Designing a minibinder against a MarR family regulator

The target is a DNA-binding transcriptional regulator of the MarR family, from Actinomycetota. Its site is mostly helical, with adjoining loops, and mixes charged side chains with hydrophobic patches.

The target sequence is: MISNSSSTSGPALLDEHRDSPGLMLALLGHEAMRRLREAHTTHGLTPRQFHVLGLLHDRGPLAQTDLATETDSAASVLVTLLNPLEAEGLVARTRDARDRRRHLVGLTDAGRQRLRAASAAQQEAEDELFRSLNDSRRSKLTQLLALVRDDLTGGDQHCATPASLDRKPL

The starting design, a 69-residue minibinder with three helices, is: SLSEWERISLATLVLMDYEDEIKKKFKGKGEEEIFALLMELHQIFGAALAAGKSAKEFDALAQKFIDSQ

At the outset, the binder's first helix lies along target residues M33, R37, P47, R48 and H51. Its N-terminal loop and the start of its third helix meet a target loop at D72. All structures and binding effects described here come from computation, not measurement. Each round makes substitutions in the binder and is compared with the working design, the best one so far.

What happens when the starting design takes M16D and A55K? Predicted affinity falls sharply, and both are discarded. Binder M16 lies against target M33, R37 and P47, while A55 sits against target D72 and shares a backbone hydrogen bond with it. The variant cannot be placed reliably, so its contacts are unknown. A charge in a largely hydrophobic patch, or a long side chain in a tight spot, could be responsible.

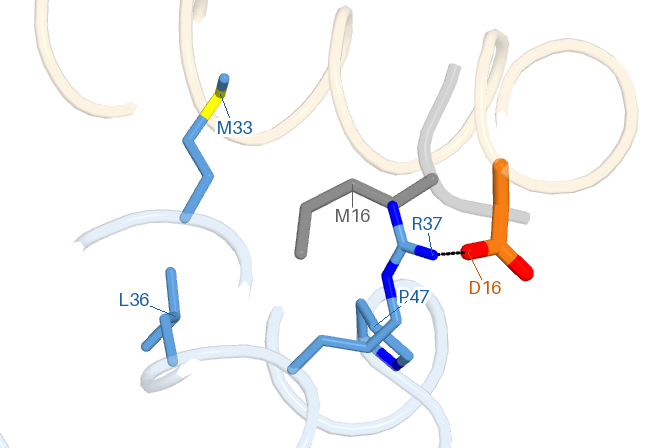
M16D near target M33, L36, R37 and P47, with the old side chain in gray, the new one in orange and target residues in blue. Each close-up shows one of several predicted models, with close polar atoms joined by dashes; some don't hold up in repeat predictions, and the text doesn't count them.

What do F35A and I66V do? The pair is predicted to be neutral, and the starting design stays. These positions, in the binder's second and third helices, make no lasting contact with the target before or after, which probably explains why shrinking them matters little.

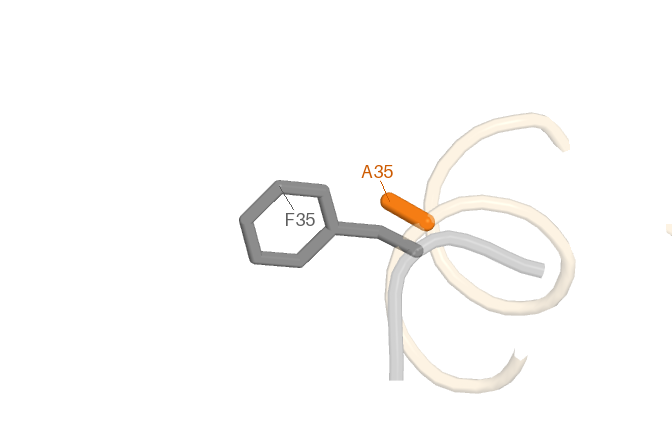
F35A, with no target residue close enough to be drawn.

How do E6S and L13V fare? They are predicted to impair binding and are dropped. Binder E6 has no regular partner, whereas L13 rests against target P47 and H51. No dependable model of the complex emerges. Valine is shorter and less suited to a helix, so it may fill this spot poorly, though its effect cannot be separated from that of E6S.

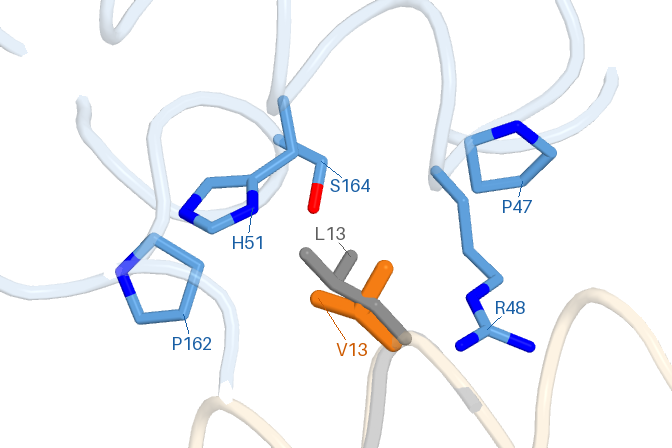
L13V beside target P47, R48 and H51.

What comes of L10A, L13I and D20S? Predicted binding is weaker, so none is kept. Binder I13 retains target P47 and H51 and adds R48, but A10 no longer reaches target T71, and S20 only grazes R37, where aspartate forms a salt bridge. The binder's L2 and S54 also lose target D72. These losses seem to outweigh the gains, which include binder L15 meeting target M33.

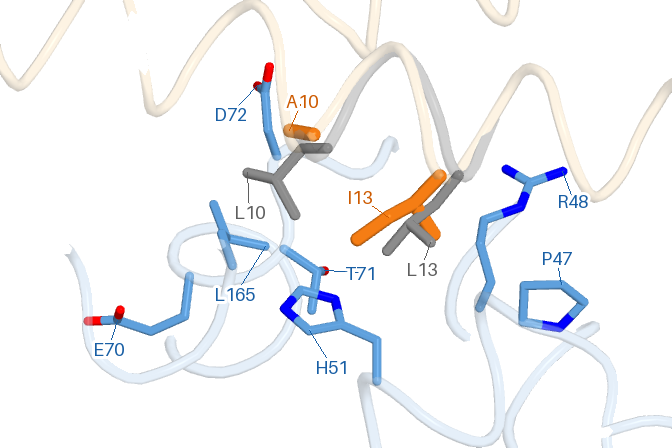
L13I and L10A with target P47, R48, H51 and T71.

What about L2H and S3T, in the binder's N-terminal loop? Predicted affinity rises, and both enter the working design. Histidine preserves the leucine's contact with target D72 and adds a hydrogen bond to the backbone of target T69, although binder S54 loses its hydrogen bond to D72. Position 3 has no persistent contact either way here. The histidine's polar ring is therefore the likelier contributor, but it is not tested alone.

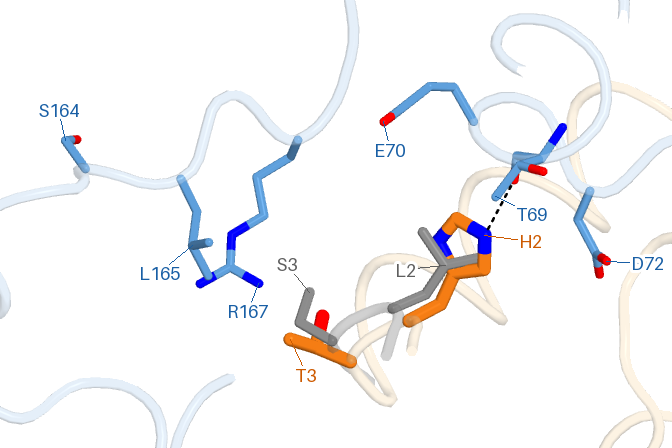
L2H and S3T near target T69, E70 and D72.

What follows from D17I and K56L? The combination is predicted to be strongly deleterious and is rejected. Binder D17 forms a salt bridge with target R48, and K56 lies along target D72, S73 and A74, hydrogen bonding to D72 through backbone atoms. The variant has no trustworthy bound position. Isoleucine cannot pair with arginine's charge, and leucine may suit the polar loop less well than lysine.

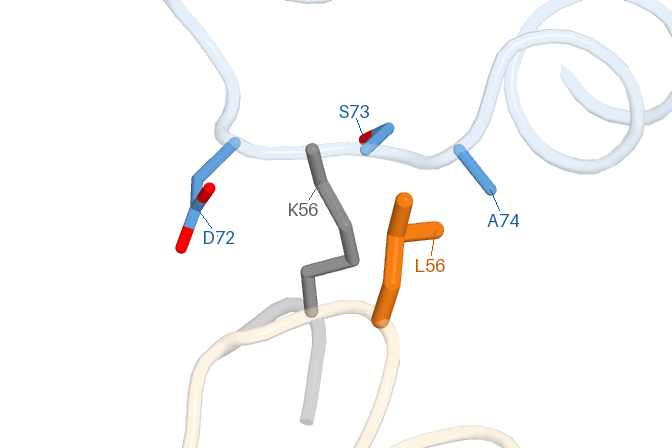
K56L laid onto the earlier design's pose, beside target D72, S73 and A74.

How does the binder respond to S9P and D59G? Predicted affinity drops steeply, and the working design stands. Binder S9 has no stable contact, while D59, in the third helix, forms another salt bridge to target R48. The complex cannot be modelled with confidence. Glycine removes that charge, and both proline and glycine tend to destabilize helices, so the fold itself may suffer.

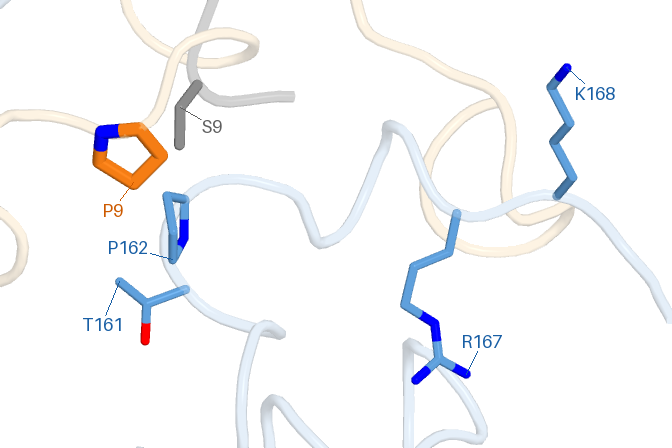
S9P near target T161, P162, R167 and K168.

What is the effect of S9H, D20G and K29R? Together they are predicted to improve binding, and all are carried forward. Binder H9 just brushes target H51, position 29 stays out of contact, and G20 gives up the salt bridge to target R37. Those changes do not explain the gain. The first helix may seat better, since binder M16 now also reaches target L36, and D17 gains hydrogen bonds to target T46 and the backbone of R48.

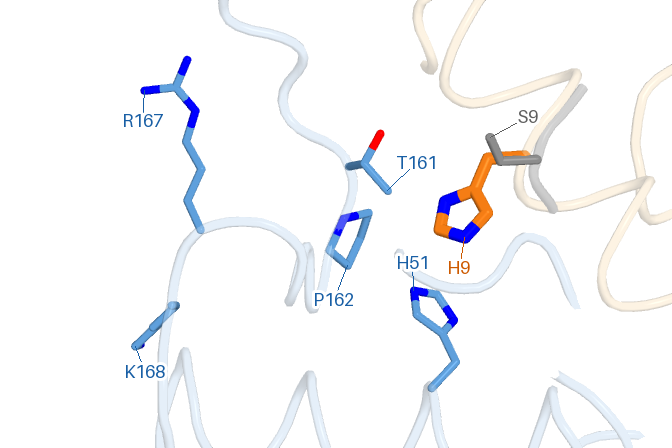
S9H with target H51, T161 and P162.

Where do H2Y and D59Q lead? Predicted affinity falls, and neither is retained. By now binder H2 hydrogen bonds to the backbones of target T69 and E70, and tyrosine keeps only the T69 bond, along with the D72 contact. Binder Q59 touches target V77 but has no charge to pair with R48. Either loss could account for the decline.

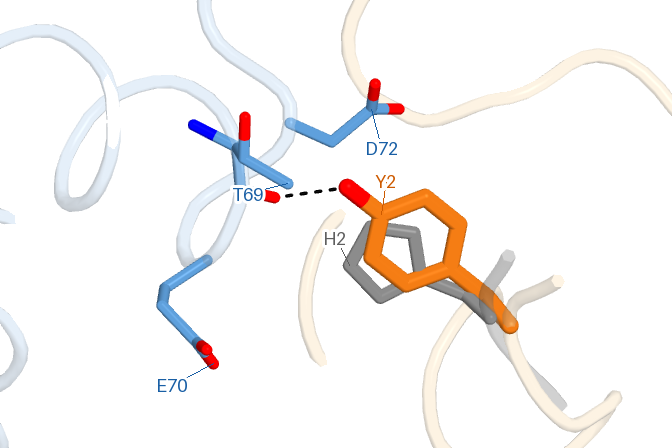
H2Y beside target T69, E70 and D72.

What do E19Q and G20L bring? The pair is predicted to be beneficial and joins the working design. Binder E19 has only a glancing contact with target R37 at this stage, whereas glutamine lies against it and forms a hydrogen bond. Leucine fills space that glycine leaves empty, contacting target R37, T41, T46 and P47. It plausibly helps both by burying nonpolar surface and by steadying the helix.

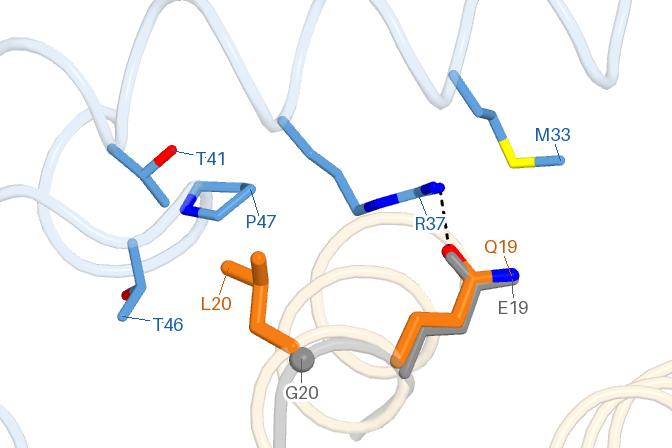
G20L and E19Q with target R37, T41, T46 and P47.

How do E6V and Q19Y compare? Predicted binding weakens, so they are set aside. Binder position 6 remains out of contact, and Y19 leans on target R37 without glutamine's hydrogen bond. Binder L20 also loses target P47, and H2 its bond to target E70, suggesting that the binder shifts slightly.

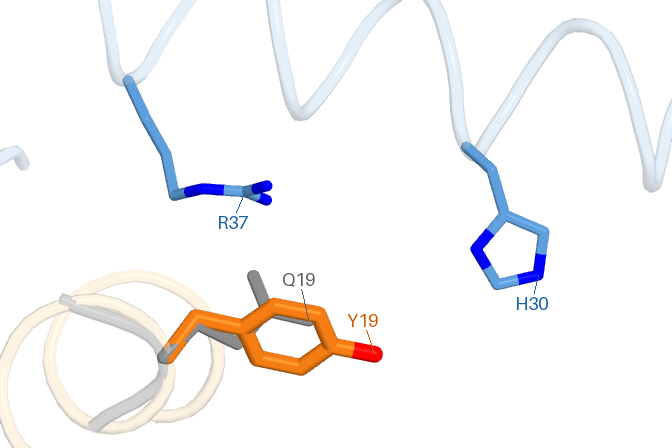
Q19Y near target H30 and R37.

What results from E6M and D17E? They are predicted to impair binding severely and are not adopted. Binder M6 finds no partner, and E17 keeps the salt bridge to target R48 and the hydrogen bonds to T46 and the R48 backbone. However, binder L20 loses target T46 and P47, and H2 its hydrogen bond to E70, while some contacts form elsewhere. The longer glutamate may displace the helix, though the contacts hardly explain so large a decline.

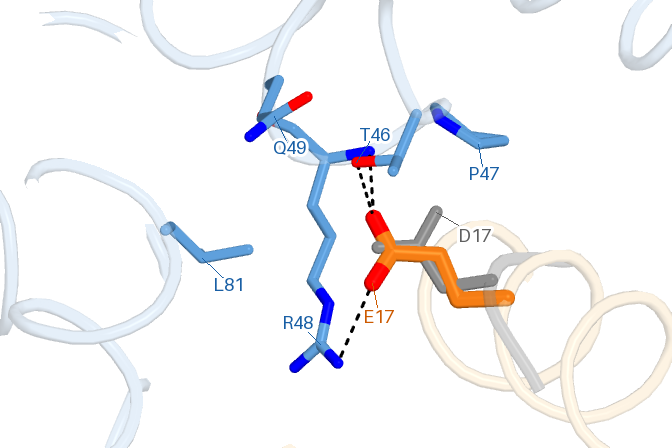
D17E among target T46, P47 and R48.

What happens with E4Y and D17W? Predicted binding is much weaker, and both are discarded. Binder position 4 trades target T153 for L152. Tryptophan contacts target T46, R48 and L81 but makes none of the aspartate's polar bonds, and binder L20 loses target P47. As with isoleucine and glutamate, the result is consistent with position 17 needing a side chain that is both short and acidic.

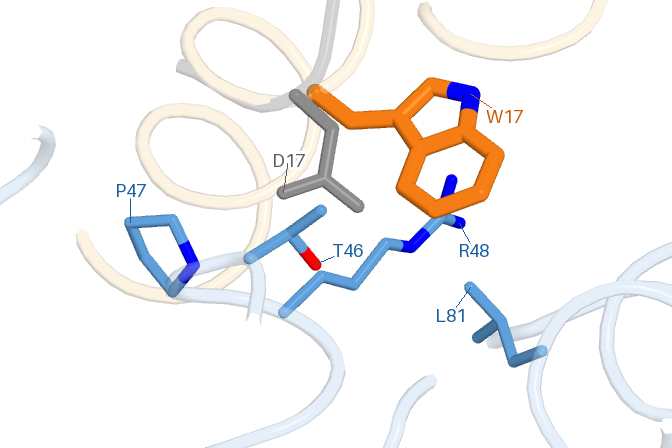
D17W with target T46, P47, R48 and L81.

How do E6L and L20P turn out? Predicted affinity falls a long way, leaving the working design unchanged. Binder L6 makes no steady contact, and P20 keeps only target R37, giving up T41, T46 and P47. Binder D17 loses its hydrogen bond to T46, and bonds from binder H2 and K56 to the target are lost too. Since glycine is tolerated at position 20, distortion of the helix by proline seems likelier than lost bulk alone.

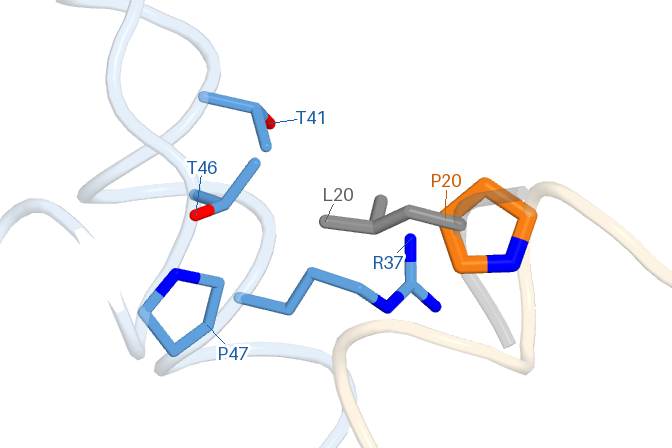
L20P near target R37, T41, T46 and P47.

What about L15Q and K56Y? This pair is predicted to be highly deleterious and is dropped. Binder L15 only skims target M33, whereas K56 is closely engaged with target D72 and S73. With no reliable structure for the variant, the cause is uncertain, but a rigid ring may fit that loop poorly.

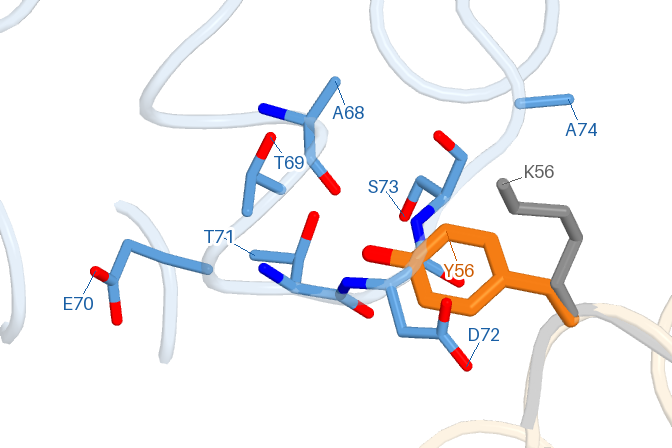
K56Y laid onto the earlier design's pose, beside target D72, S73 and A74.

What do T12I, S54Y and K56H do together? Predicted binding weakens greatly, and none is kept. Binder T12 and S54 make only marginal contact with target M33 and D72, respectively, and the variant again cannot be positioned with confidence. Every replacement of K56 shares this result, hinting that a flexible, positive lysine suits the acidic D72 loop, although it is never changed alone.

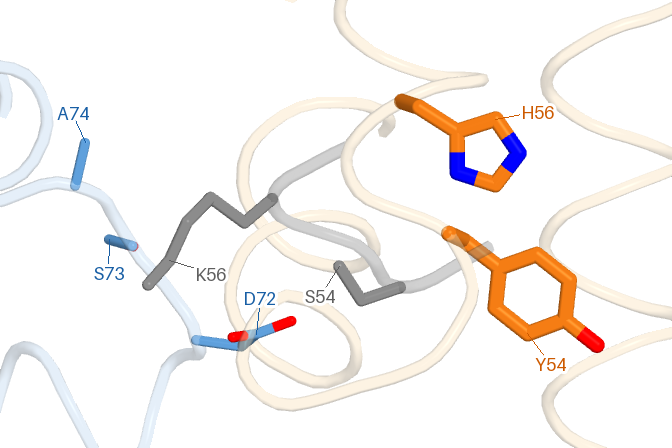
K56H and S54Y laid onto the earlier design's pose, near target D72, S73 and A74.

How do L13K and M16Q affect the complex? Predicted affinity falls heavily, and both are rejected. Binder K13 keeps target H51 but loses P47. Binder Q16 gains a hydrogen bond to the backbone of target M33 but gives up L36 and R37, and binder L20 comes away from P47. Polar groups appear to be poor replacements for hydrophobic packing here.

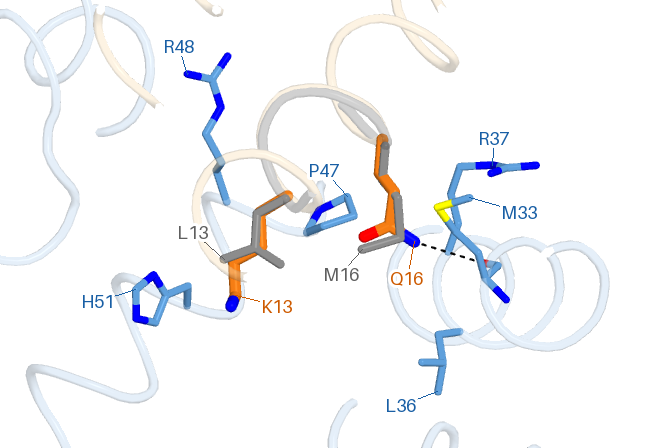
M16Q and L13K with target M33, L36, R37, P47 and H51.

What comes of Q19E and K23E? They are predicted to be neutral, so the working design stays. Binder E19 exchanges glutamine's hydrogen bond for a salt bridge with target R37. Binder E23 removes a positive charge near that arginine but makes no contact itself. The apparently better charge match may bring little because exposed charges are screened by water.

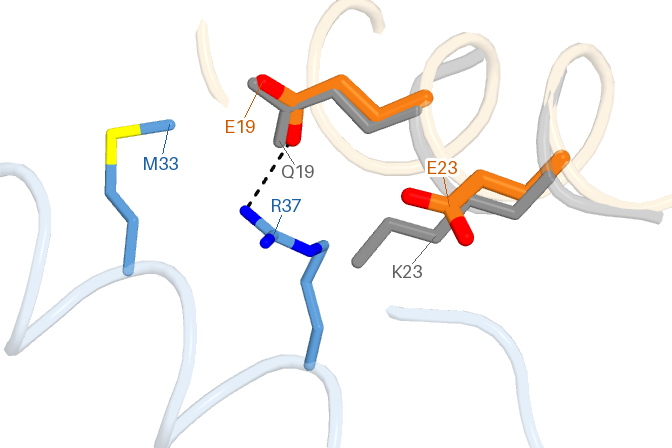
Q19E and K23E near target M33 and R37.

The best design overall is the one reached in round 10, carrying L2H, S3T, S9H, E19Q, D20L (by way of glycine) and K29R. Its predicted binding is far stronger than that of the starting design, and its interface is modelled with confidence.

Its sequence is: SHTEWERIHLATLVLMDYQLEIKKKFKGRGEEEIFALLMELHQIFGAALAAGKSAKEFDALAQKFIDSQ

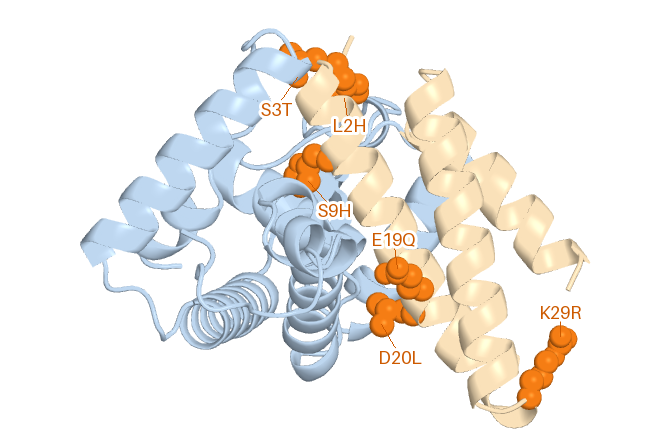
The whole final complex, with the target in pale blue, the binder in pale orange and side chains that differ from the start as orange spheres.

What does this target want from a binder? Substitutions always come in groups here, so preferences at single positions are inferences. The predictions favor an intact first helix with hydrophobic L13, M16 and L20 around target P47, extending to H51 on one side and M33, L36, R37 and T41 on the other. They favor a short acid at binder position 17, bonding to target T46 and R48, with binder D59 also pairing with R48. Binder position 19 can hold glutamine or glutamate facing target R37.

At the target loop around D72, the predictions favor binder H2 bonding to the nearby backbone, a small A55 and a lysine at 56, with L10 against target T71. Binder T3, E4 and W5 add contacts in the target's R149 to H158 stretch. The predictions disfavor proline in the first helix, polar residues at 13 or 16, larger side chains at 17, loss of the acid at 59, and tyrosine at 2, 19 or 56.